# Side-chain swaps in an antibody against an HTH cro/C1-type domain-containing protein

Target, an HTH cro/C1-type domain-containing protein: MRNRLRELRTERGWTQEELGNKLGVSRYAVLALETDKHDPSLDLAYRLSSVFRLPLEQIFDNPYWQE

Starting antibody Fv: VH: QVQLVQSGAEVKKPGASVKVSCKASGYNLTTYDINWVRQATGQGLEWMGWMLPELGFIGYAQKFQGRVTMTRNTSISTAYMELSSLRSEDTAVYYCARFYDEDDDSTGEGEDVWGQGTTVTVSS VL: QSVLTQPPSVSAAPGQKVTISCSGSSSNIGEHSVYWYQQLPGTAPKLLIYSNNKRASGIPDRFSGSKSGTSATLGITGLQTGDEADYYCGTDTDGENELFVFGGGTKLTVL

Predicted starting complex, target first:
């Protein structure tokens, strides 16, 4: 799933490890998400939304939305 | 106190499969990644893949895609790596490991954990 | 052959200093933290350095790490015969199928 995770994380000065700690996952889970190797569960997506204080649509691109 | 204990040495013929077990003690297997790394005699370390059991994330190095399967049984705190279609170049020591995951050093578990290694010999 | 290049061997006398280089690219060392591992003969690897320059638990301060651009360096001062081992750099990567990569390894001989 295309996303802005790396940008949003680096804007806040967080390492992948620090974001992983805030989410309760390893740096590898963060890396896999940032590089589009795995999709998050809905629960993990909302945890990301909470950690970044952003709506999901500002974190993840919805591939089914047409503008 | 945190340990990863692997199954014993295996001798296999070409074309067979091997399944190496890795039993965790002293921590919750479901909350930490397990990595698999191999090393042929006199050679370097080679990352094979990883699994995060809680989220169902699995990643295999391209070299092993289609031949490796990583699974777990959380009720006995054991992870598994199965390598199929074995060849002589698969002769190696296979390690399971929890790589260090940087947490701001507040946890008191600031070191990696490696299994003791499992020697797999593939010969006719 | 690894995408992280290390010299195959280095040597120095007891009490001396040695450095071990690790050369990568923007998609690995350039964007990610570097880790260093020690592997004593007949044993599993052990973490020495994480986050480019931080020592793992119980590692003496004569072990140091640094990173510049797409390269990293492990420094060992006050060399002891017990430091004779293989040393590997490692890092996360944005590669197609790999999330982590090890360097080819460097054999340290203490003469």
């Amino acid at each position: 799933m295309r996303n802005r995770l790396r940008e949003l994380r680096t804007e806040r000065g967080w390492t992948q490890e620090e974001l992983g700690n805030k989410l309760g996952v390893s740096r590898y889970a963060v890396l896999a998400l940032e590089t589009d190797k795995h999709d998050p569960s809905l629960d993990l997506a909302y945890r990301l939304s909470s950690v970044f204080r952003l709506p999901l649509e500002q974190i993840f691109d919805n591939p089914y939305w047409q503008e | 106190q945190v340990q990863l204990v692997q199954s014993g040495a295996e001798v296999k013929k070409p074309g067979a499969s091997v399944k190496v077990s890795c039993k965790a003690s002293g921590y919750n297997l479901t909350t930490y990644d397990i990595n698999w790394v191999r090393q042929a005699t006199g050679q370097g370390l080679e990352w094979m893949g990883w699994m995060l059991p809680e989220l169902g994330f699995i990643g295999y190095a391209q070299k092993f895609q289609g031949r490796v399967t990583m699974t777990r049984n959380t009720s006995i705190s054991t992870a598994y790596m199965e390598l199929s279609s074995l060849r002589s170049e698969d002769t190696a020591v296979y390690y399971c490991a929890r790589f260090y995951d940087e947490d701001d050093d507040s946890t008191g578990e600031g070191e990696d954990v490696w299994g003791q290694g499992t020697t797999v010999t593939v010969s006719s | 052959q690894s995408v992280l290049t290390q010299p195959p061997s280095v040597s120095a006398a007891p009490g001396q200093k040695v450095t071990i280089s690790c050369s990568g690219s923007s998609s690995n060392i350039g964007e990610h933290s570097v880790y260093w591992y020690q592997q004593l003969p007949g044993t599993a690897p052990k973490l020495l350095i994480y986050s480019n320059n931080k020592r793992a638990s119980g590692i003496p301060d004569r072990f140091s790490g640094s990173k510049s651009g797409t390269s990293a360096t492990l420094g060992i001062t006050g060399l002891q015969t017990g430091d004779e081992a293989d040393y590997y750099c490692g890092t996360d990567t944005d590669g197609e199928n790999e999330l982590f990569v090890f360097g080819g390894g460097t054999k340290l001989t203490v003469l």

Antibody residues carry H: (heavy) or L: (light) and are numbered sequentially along each chain; residues without a prefix belong to the target. Every structure and binding outcome here was computed, not measured.

The site combined helical residues, including E17, R27, Y28, A29 and L33, with loop residues such as V25, S26, K37 and H38. The starting antibody served as the first running best.

## Candidate 1: H:F99P

H:F99, in CDR-H3, rested against Y28. With proline there, the binder was predicted to rank above the start, and the swap was kept. Proline only grazed R27 and Y28, but hydrogen bonds appeared from H:N35 to Y28 and from L:S51 to E17. Removing the bulky ring may have let these neighbours approach.

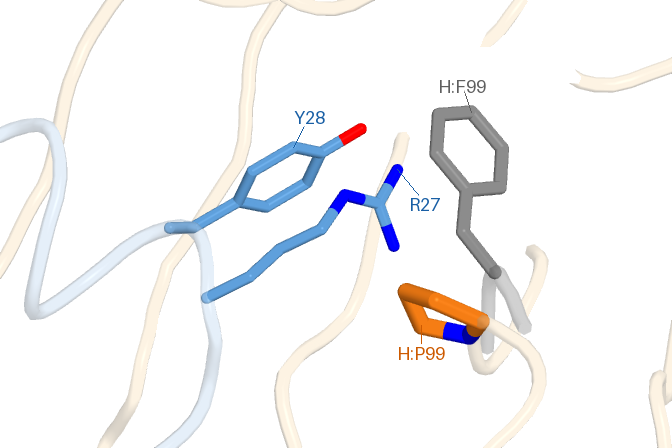
H:F99P beside R27 and Y28, with the old side chain gray, the new one orange and target residues blue. The close-ups each come from a single predicted structure, whose polar contacts are dashed; the text follows the consensus of the predictions, so the two can differ.

## Candidate 2: H:F57W/L:G95S/L:F100E

H:F57, in CDR-H2, touched A29, L33 and H38. In CDR-L3, L:G95 made a backbone hydrogen bond to K37, and L:F100 lay against Y28. Compared with the running best, this candidate gained predicted affinity, and all three swaps were carried forward.

The pose shifted. Tryptophan additionally reached A32, D39, P40 and L44, glutamate hydrogen-bonded to Y28, and serine found no lasting partner. This comparison alone could not apportion the credit.

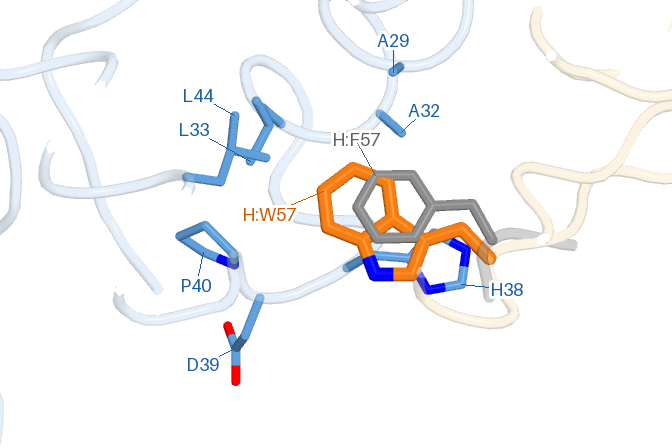
H:F57W among A29, A32, L33, H38, D39, P40 and L44.

## Candidate 3: L:E100F

L:E100 both touched and hydrogen-bonded to Y28. Its return to phenylalanine looked like a step backward in the prediction, so glutamate stayed. The ring still met Y28, but the hydrogen bond vanished and the pose moved. In this background, a partner for the tyrosine hydroxyl apparently helped.

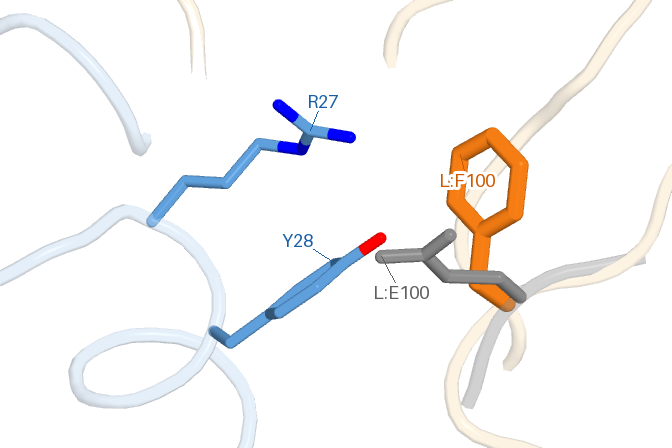
L:E100F near R27 and Y28, with the old binder laid onto the new pose.

## Candidate 4: H:E54K/H:L55F/H:I58V/L:L99G

In CDR-H2, H:E54 sat near the like-charged D43, H:L55 brushed S41 and L44, and H:I58 made a backbone hydrogen bond to H38. L:L99, in CDR-L3, leaned on Y28. With these swaps, the modelled binder ranked far below the running best.

Lysine met another like charge, R47, phenylalanine had no stable contact, and valine preserved the backbone bond. Glycine scarcely reached R27 and Y28. Losing leucine's packing was one plausible cause among several.

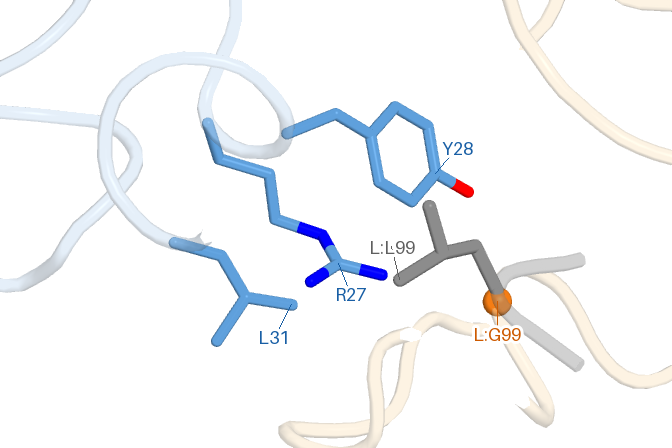
L:L99G beside R27, Y28 and L31.

## Candidate 5: L:D92S

L:D92, in CDR-L3, formed a salt bridge with R27 and a hydrogen bond to Y28, but lay close to the acidic E17. The serine variant showed essentially no change in predicted affinity and was not adopted. Serine hydrogen-bonded to R27, and relief from charge repulsion may have offset the lost interactions.

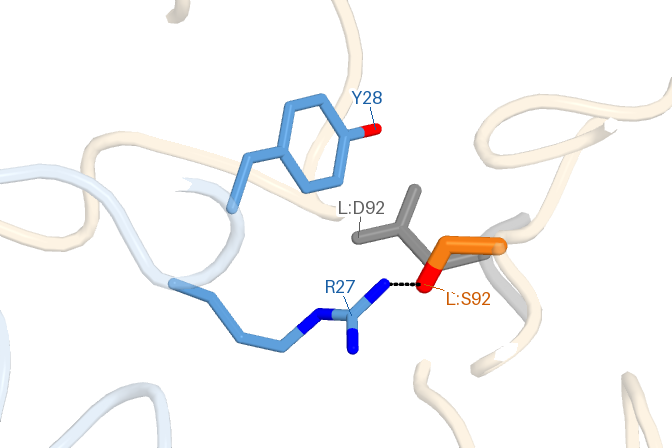
L:D92S next to R27 and Y28.

## Candidate 6: H:N35I

H:N35, in CDR-H1, made only glancing contact with Y28. The isoleucine mutant looked like a setback for predicted binding. It pressed against Y28, but the pose shifted and L:D92 lost its hydrogen bond to that residue. A branched, nonpolar side chain may have crowded the tyrosine.

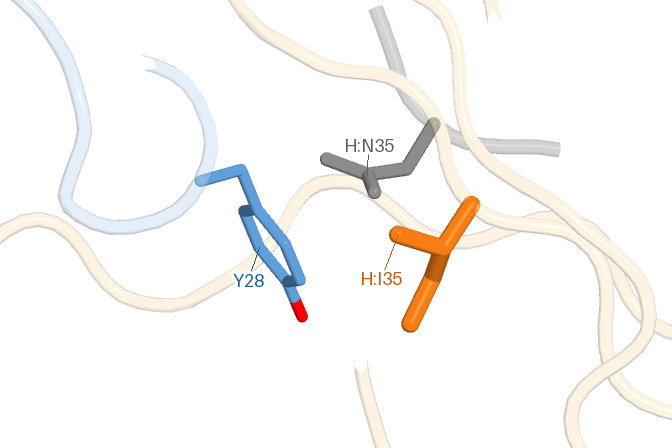
H:N35I beside Y28.

## Candidate 7: H:W50M

H:W50, in CDR-H2, covered Y28 and A29. With methionine, the binder was expected to rank below the running best. Only the Y28 contact survived, and in the shifted pose H:W57 lost A29, L33 and D39. The broad, rigid ring probably helped seat the whole loop.

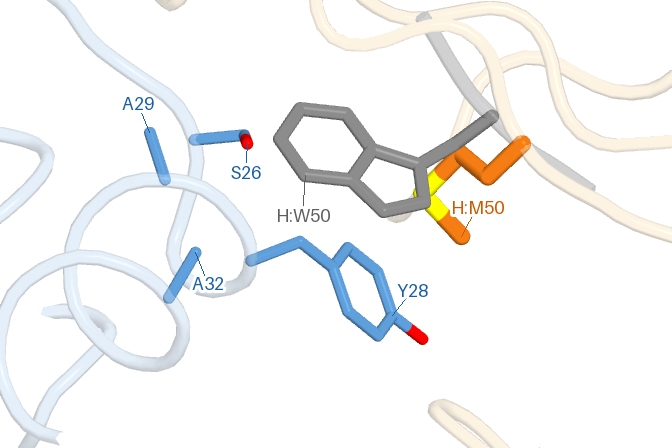
H:W50M with S26, Y28, A29 and A32.

## Candidate 8: H:D33H/H:N35W/L:T93H

H:D33, in CDR-H1, hydrogen-bonded to S26, H:N35 skimmed Y28, and L:T93, in CDR-L3, made a backbone hydrogen bond to R27. Relative to the running best, this candidate lost computed affinity. It adopted a different pose, with H:H33 against Y28 and the other two new residues lacking stable contacts. Three larger side chains may not have fitted the earlier arrangement.

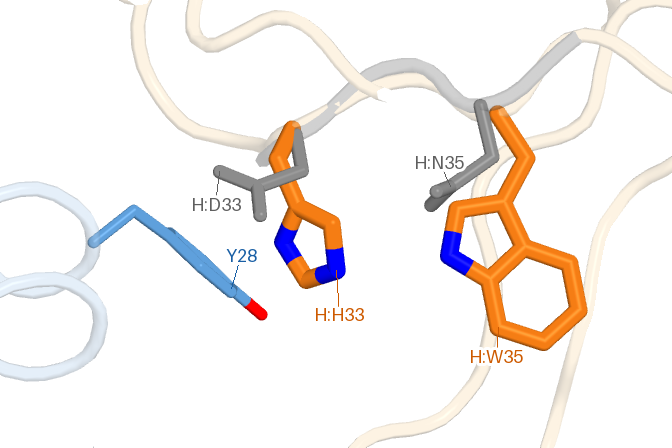
H:D33H and H:N35W near Y28, with the old binder laid onto the new pose.

## Candidate 9: L:L99N

L:L99, which rested on Y28, was now swapped alone. The asparagine mutant looked like a large step backward in the model. Asparagine still lay against Y28, so the contacts did not explain the drop. Since the two residues are similar in size, leucine's nonpolar character may have been what mattered.

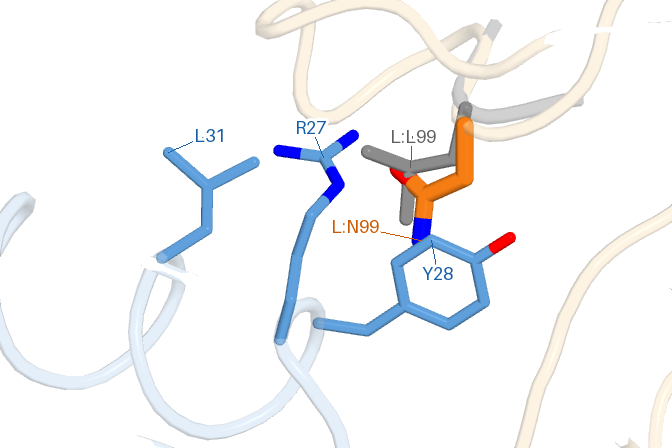
L:L99N beside R27, Y28 and L31.

## Candidate 10: H:D33T/H:N35H/H:L55K/H:T107G

H:D33 hydrogen-bonded to S26. The others made faint contacts: H:N35 with Y28, H:L55 with S41 and L44, and H:T107, in CDR-H3, with E17 and N21. With all four swaps, the binder's predicted rank fell far below the running best.

Threonine and histidine both met Y28, histidine through a hydrogen bond, while lysine and glycine contributed little contact. The pose shifted, and H:W57 lost P40 and L44. Added contact with Y28 apparently could not compensate for these losses and the missing S26 bond.

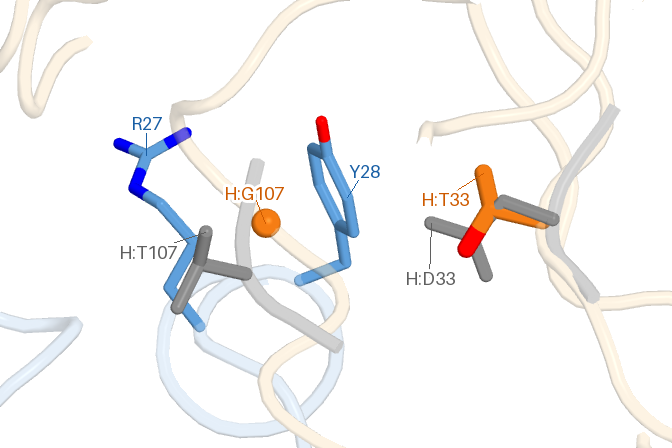
H:T107G and H:D33T with R27 and Y28, the old binder laid onto the new pose.

## Candidate 11: H:I58L/H:T107L/H:E109K/L:T93S

H:I58 and L:T93 made backbone hydrogen bonds to H38 and R27, respectively. In CDR-H3, H:T107 brushed E17 and N21, and H:E109 sat near the like-charged E17. Against the running best, the candidate showed a loss of predicted affinity.

H:L107 settled on E17 and E18, lysine removed a repulsion, and serine kept the R27 bond. However, the H38 bond disappeared, as did L:E100's hold on Y28 and L:D94's salt bridge with R27, probably outweighing the gains.

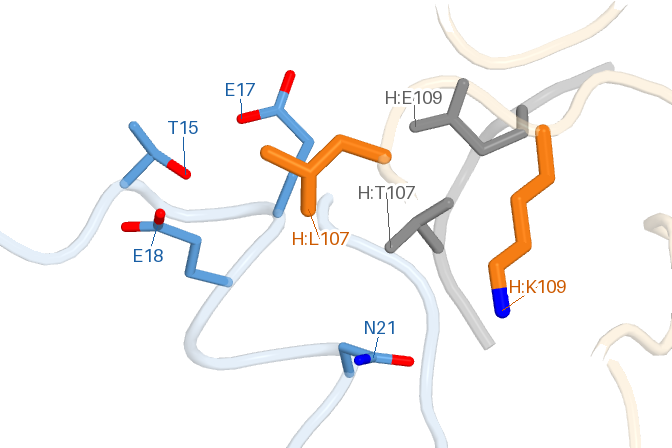
H:T107L and H:E109K near T15, E17, E18 and N21, with the old binder laid onto the new pose.

## Candidate 12: H:W57N

H:W57 spanned A29, A32, L33, H38, D39, P40 and L44. The asparagine mutant looked like a major setback for predicted binding. No reliable pose emerged, leaving its contacts unknown. A small polar side chain presumably suited this largely nonpolar patch poorly.

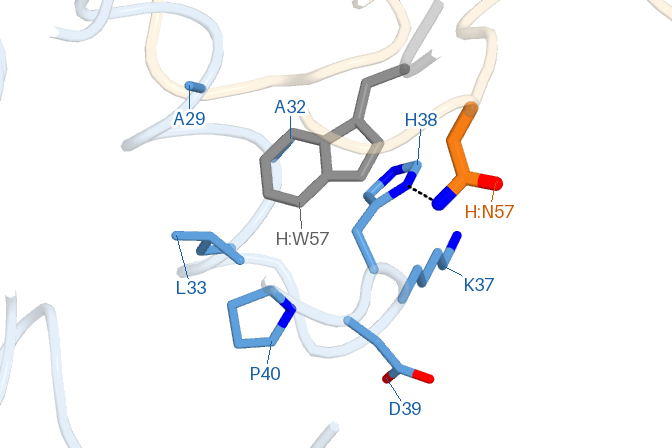
H:W57N with target residues including A29, L33, H38 and P40.

## Candidate 13: H:W57F

The same tryptophan, stretching across that patch, was returned to phenylalanine. With this swap, the binder was predicted to rank above the running best, still candidate 2, and replaced it. Phenylalanine touched only A29, L33 and H38, while H:L52 gained contact with V25. The patch seemed to favor an aromatic ring, with the smaller one perhaps fitting more comfortably.

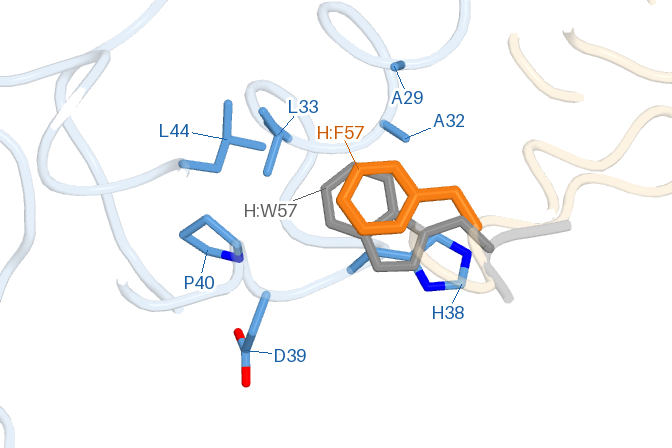
H:W57F among A29, A32, L33, H38, D39, P40 and L44.

## Candidate 14: H:L52N

H:L52, in CDR-H2, now lay against V25. Compared with the running best, the asparagine variant gained computed affinity and was kept. Asparagine hardly reached V25, but H:L55 came to rest on L44. Easing one contact may have let the loop settle better elsewhere.

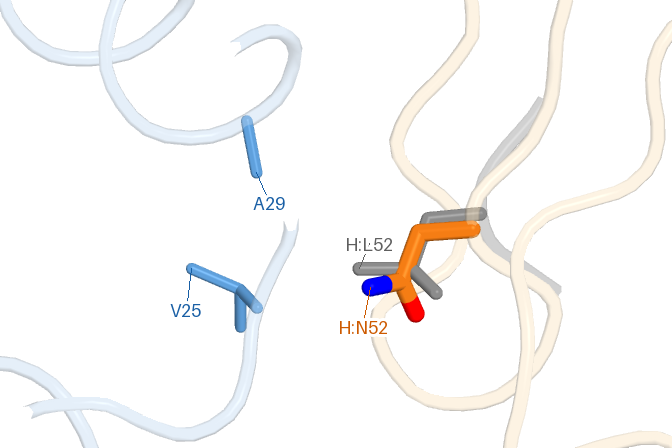
H:L52N near V25 and A29.

## Candidate 15: H:P99F/L:H32Y/L:S95G/L:E100F

H:P99 and L:S95 had no stable target contact, L:H32 in CDR-L1 grazed R27, and L:E100 hydrogen-bonded to Y28. This mutant looked like an improvement in the prediction and became the running best.

Tyrosine lay against R27, glycine brushed L31, L:F100 skimmed Y28, and H:F99 made no lasting contact. An aromatic face suits arginine's flat, charged group, but the tyrosine swap was not isolated. L:E100F, unfavorable alone earlier, was either outweighed or better tolerated here.

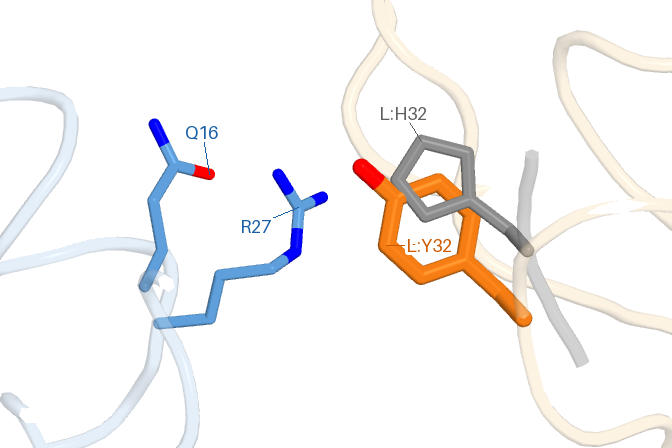
L:H32Y beside Q16 and R27.

## Candidate 16: H:G56K/L:Y32H/L:G95R

H:G56, in CDR-H2, lightly touched H38, L:Y32 rested on R27, and L:G95 brushed L31. With these swaps, the modelled binder ranked far below the running best.

Lysine still only grazed H38, histidine retained contact with R27, and arginine found no steady partner. The pose shifted, separating H:L55 from L44 and breaking L:N97's hydrogen bond to K37. Replacing two glycines with long, positive side chains may have strained the loops, though losing tyrosine could also have contributed.

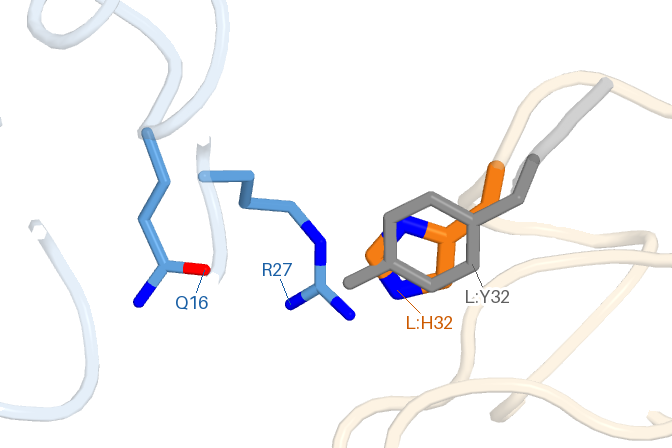
L:Y32H beside Q16 and R27.

## The final design: H:L52N/L:H32Y

Candidate 15 was the overall best: VH: QVQLVQSGAEVKKPGASVKVSCKASGYNLTTYDINWVRQATGQGLEWMGWMNPELGFIGYAQKFQGRVTMTRNTSISTAYMELSSLRSEDTAVYYCARFYDEDDDSTGEGEDVWGQGTTVTVSS VL: QSVLTQPPSVSAAPGQKVTISCSGSSSNIGEYSVYWYQQLPGTAPKLLIYSNNKRASGIPDRFSGSKSGTSATLGITGLQTGDEADYYCGTDTDGENELFVFGGGTKLTVL

It had a confidently modelled interface and ranked far above the start in predicted binding. Only H:L52N and L:H32Y distinguished the two, because the other accepted swaps had been reversed.

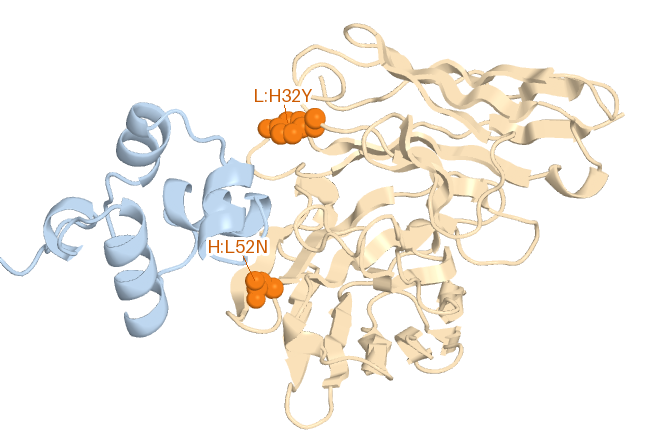
The final complex, with the target pale blue, the binder pale orange and side chains differing from the start as orange spheres.

## What this target wants from a binder

The predictions favored a light chain gathered around R27 and Y28: tyrosine at L:32 against the arginine, nonpolar leucine at L:99 against Y28, and a polar partner for R27, aspartate or serine, at L:92. Preferences at H:99 and L:100 were less settled, since swaps that helped in one background were dispensable in another.

On the heavy chain, they favored tryptophan at H:50 over Y28 and A29, phenylalanine at H:57 on the A29, L33 and H38 patch, and asparagine rather than leucine at H:52. The best design also retained hydrogen bonds from H:D33 to S26 and from H:I58 to H38.

The predictions argued against small polar replacements at H:57 or L:99, extra bulk at H:35 and, less certainly, long positive residues at H:56 and L:95. Touching more of the target did not reliably improve predicted binding, especially when established contacts were displaced.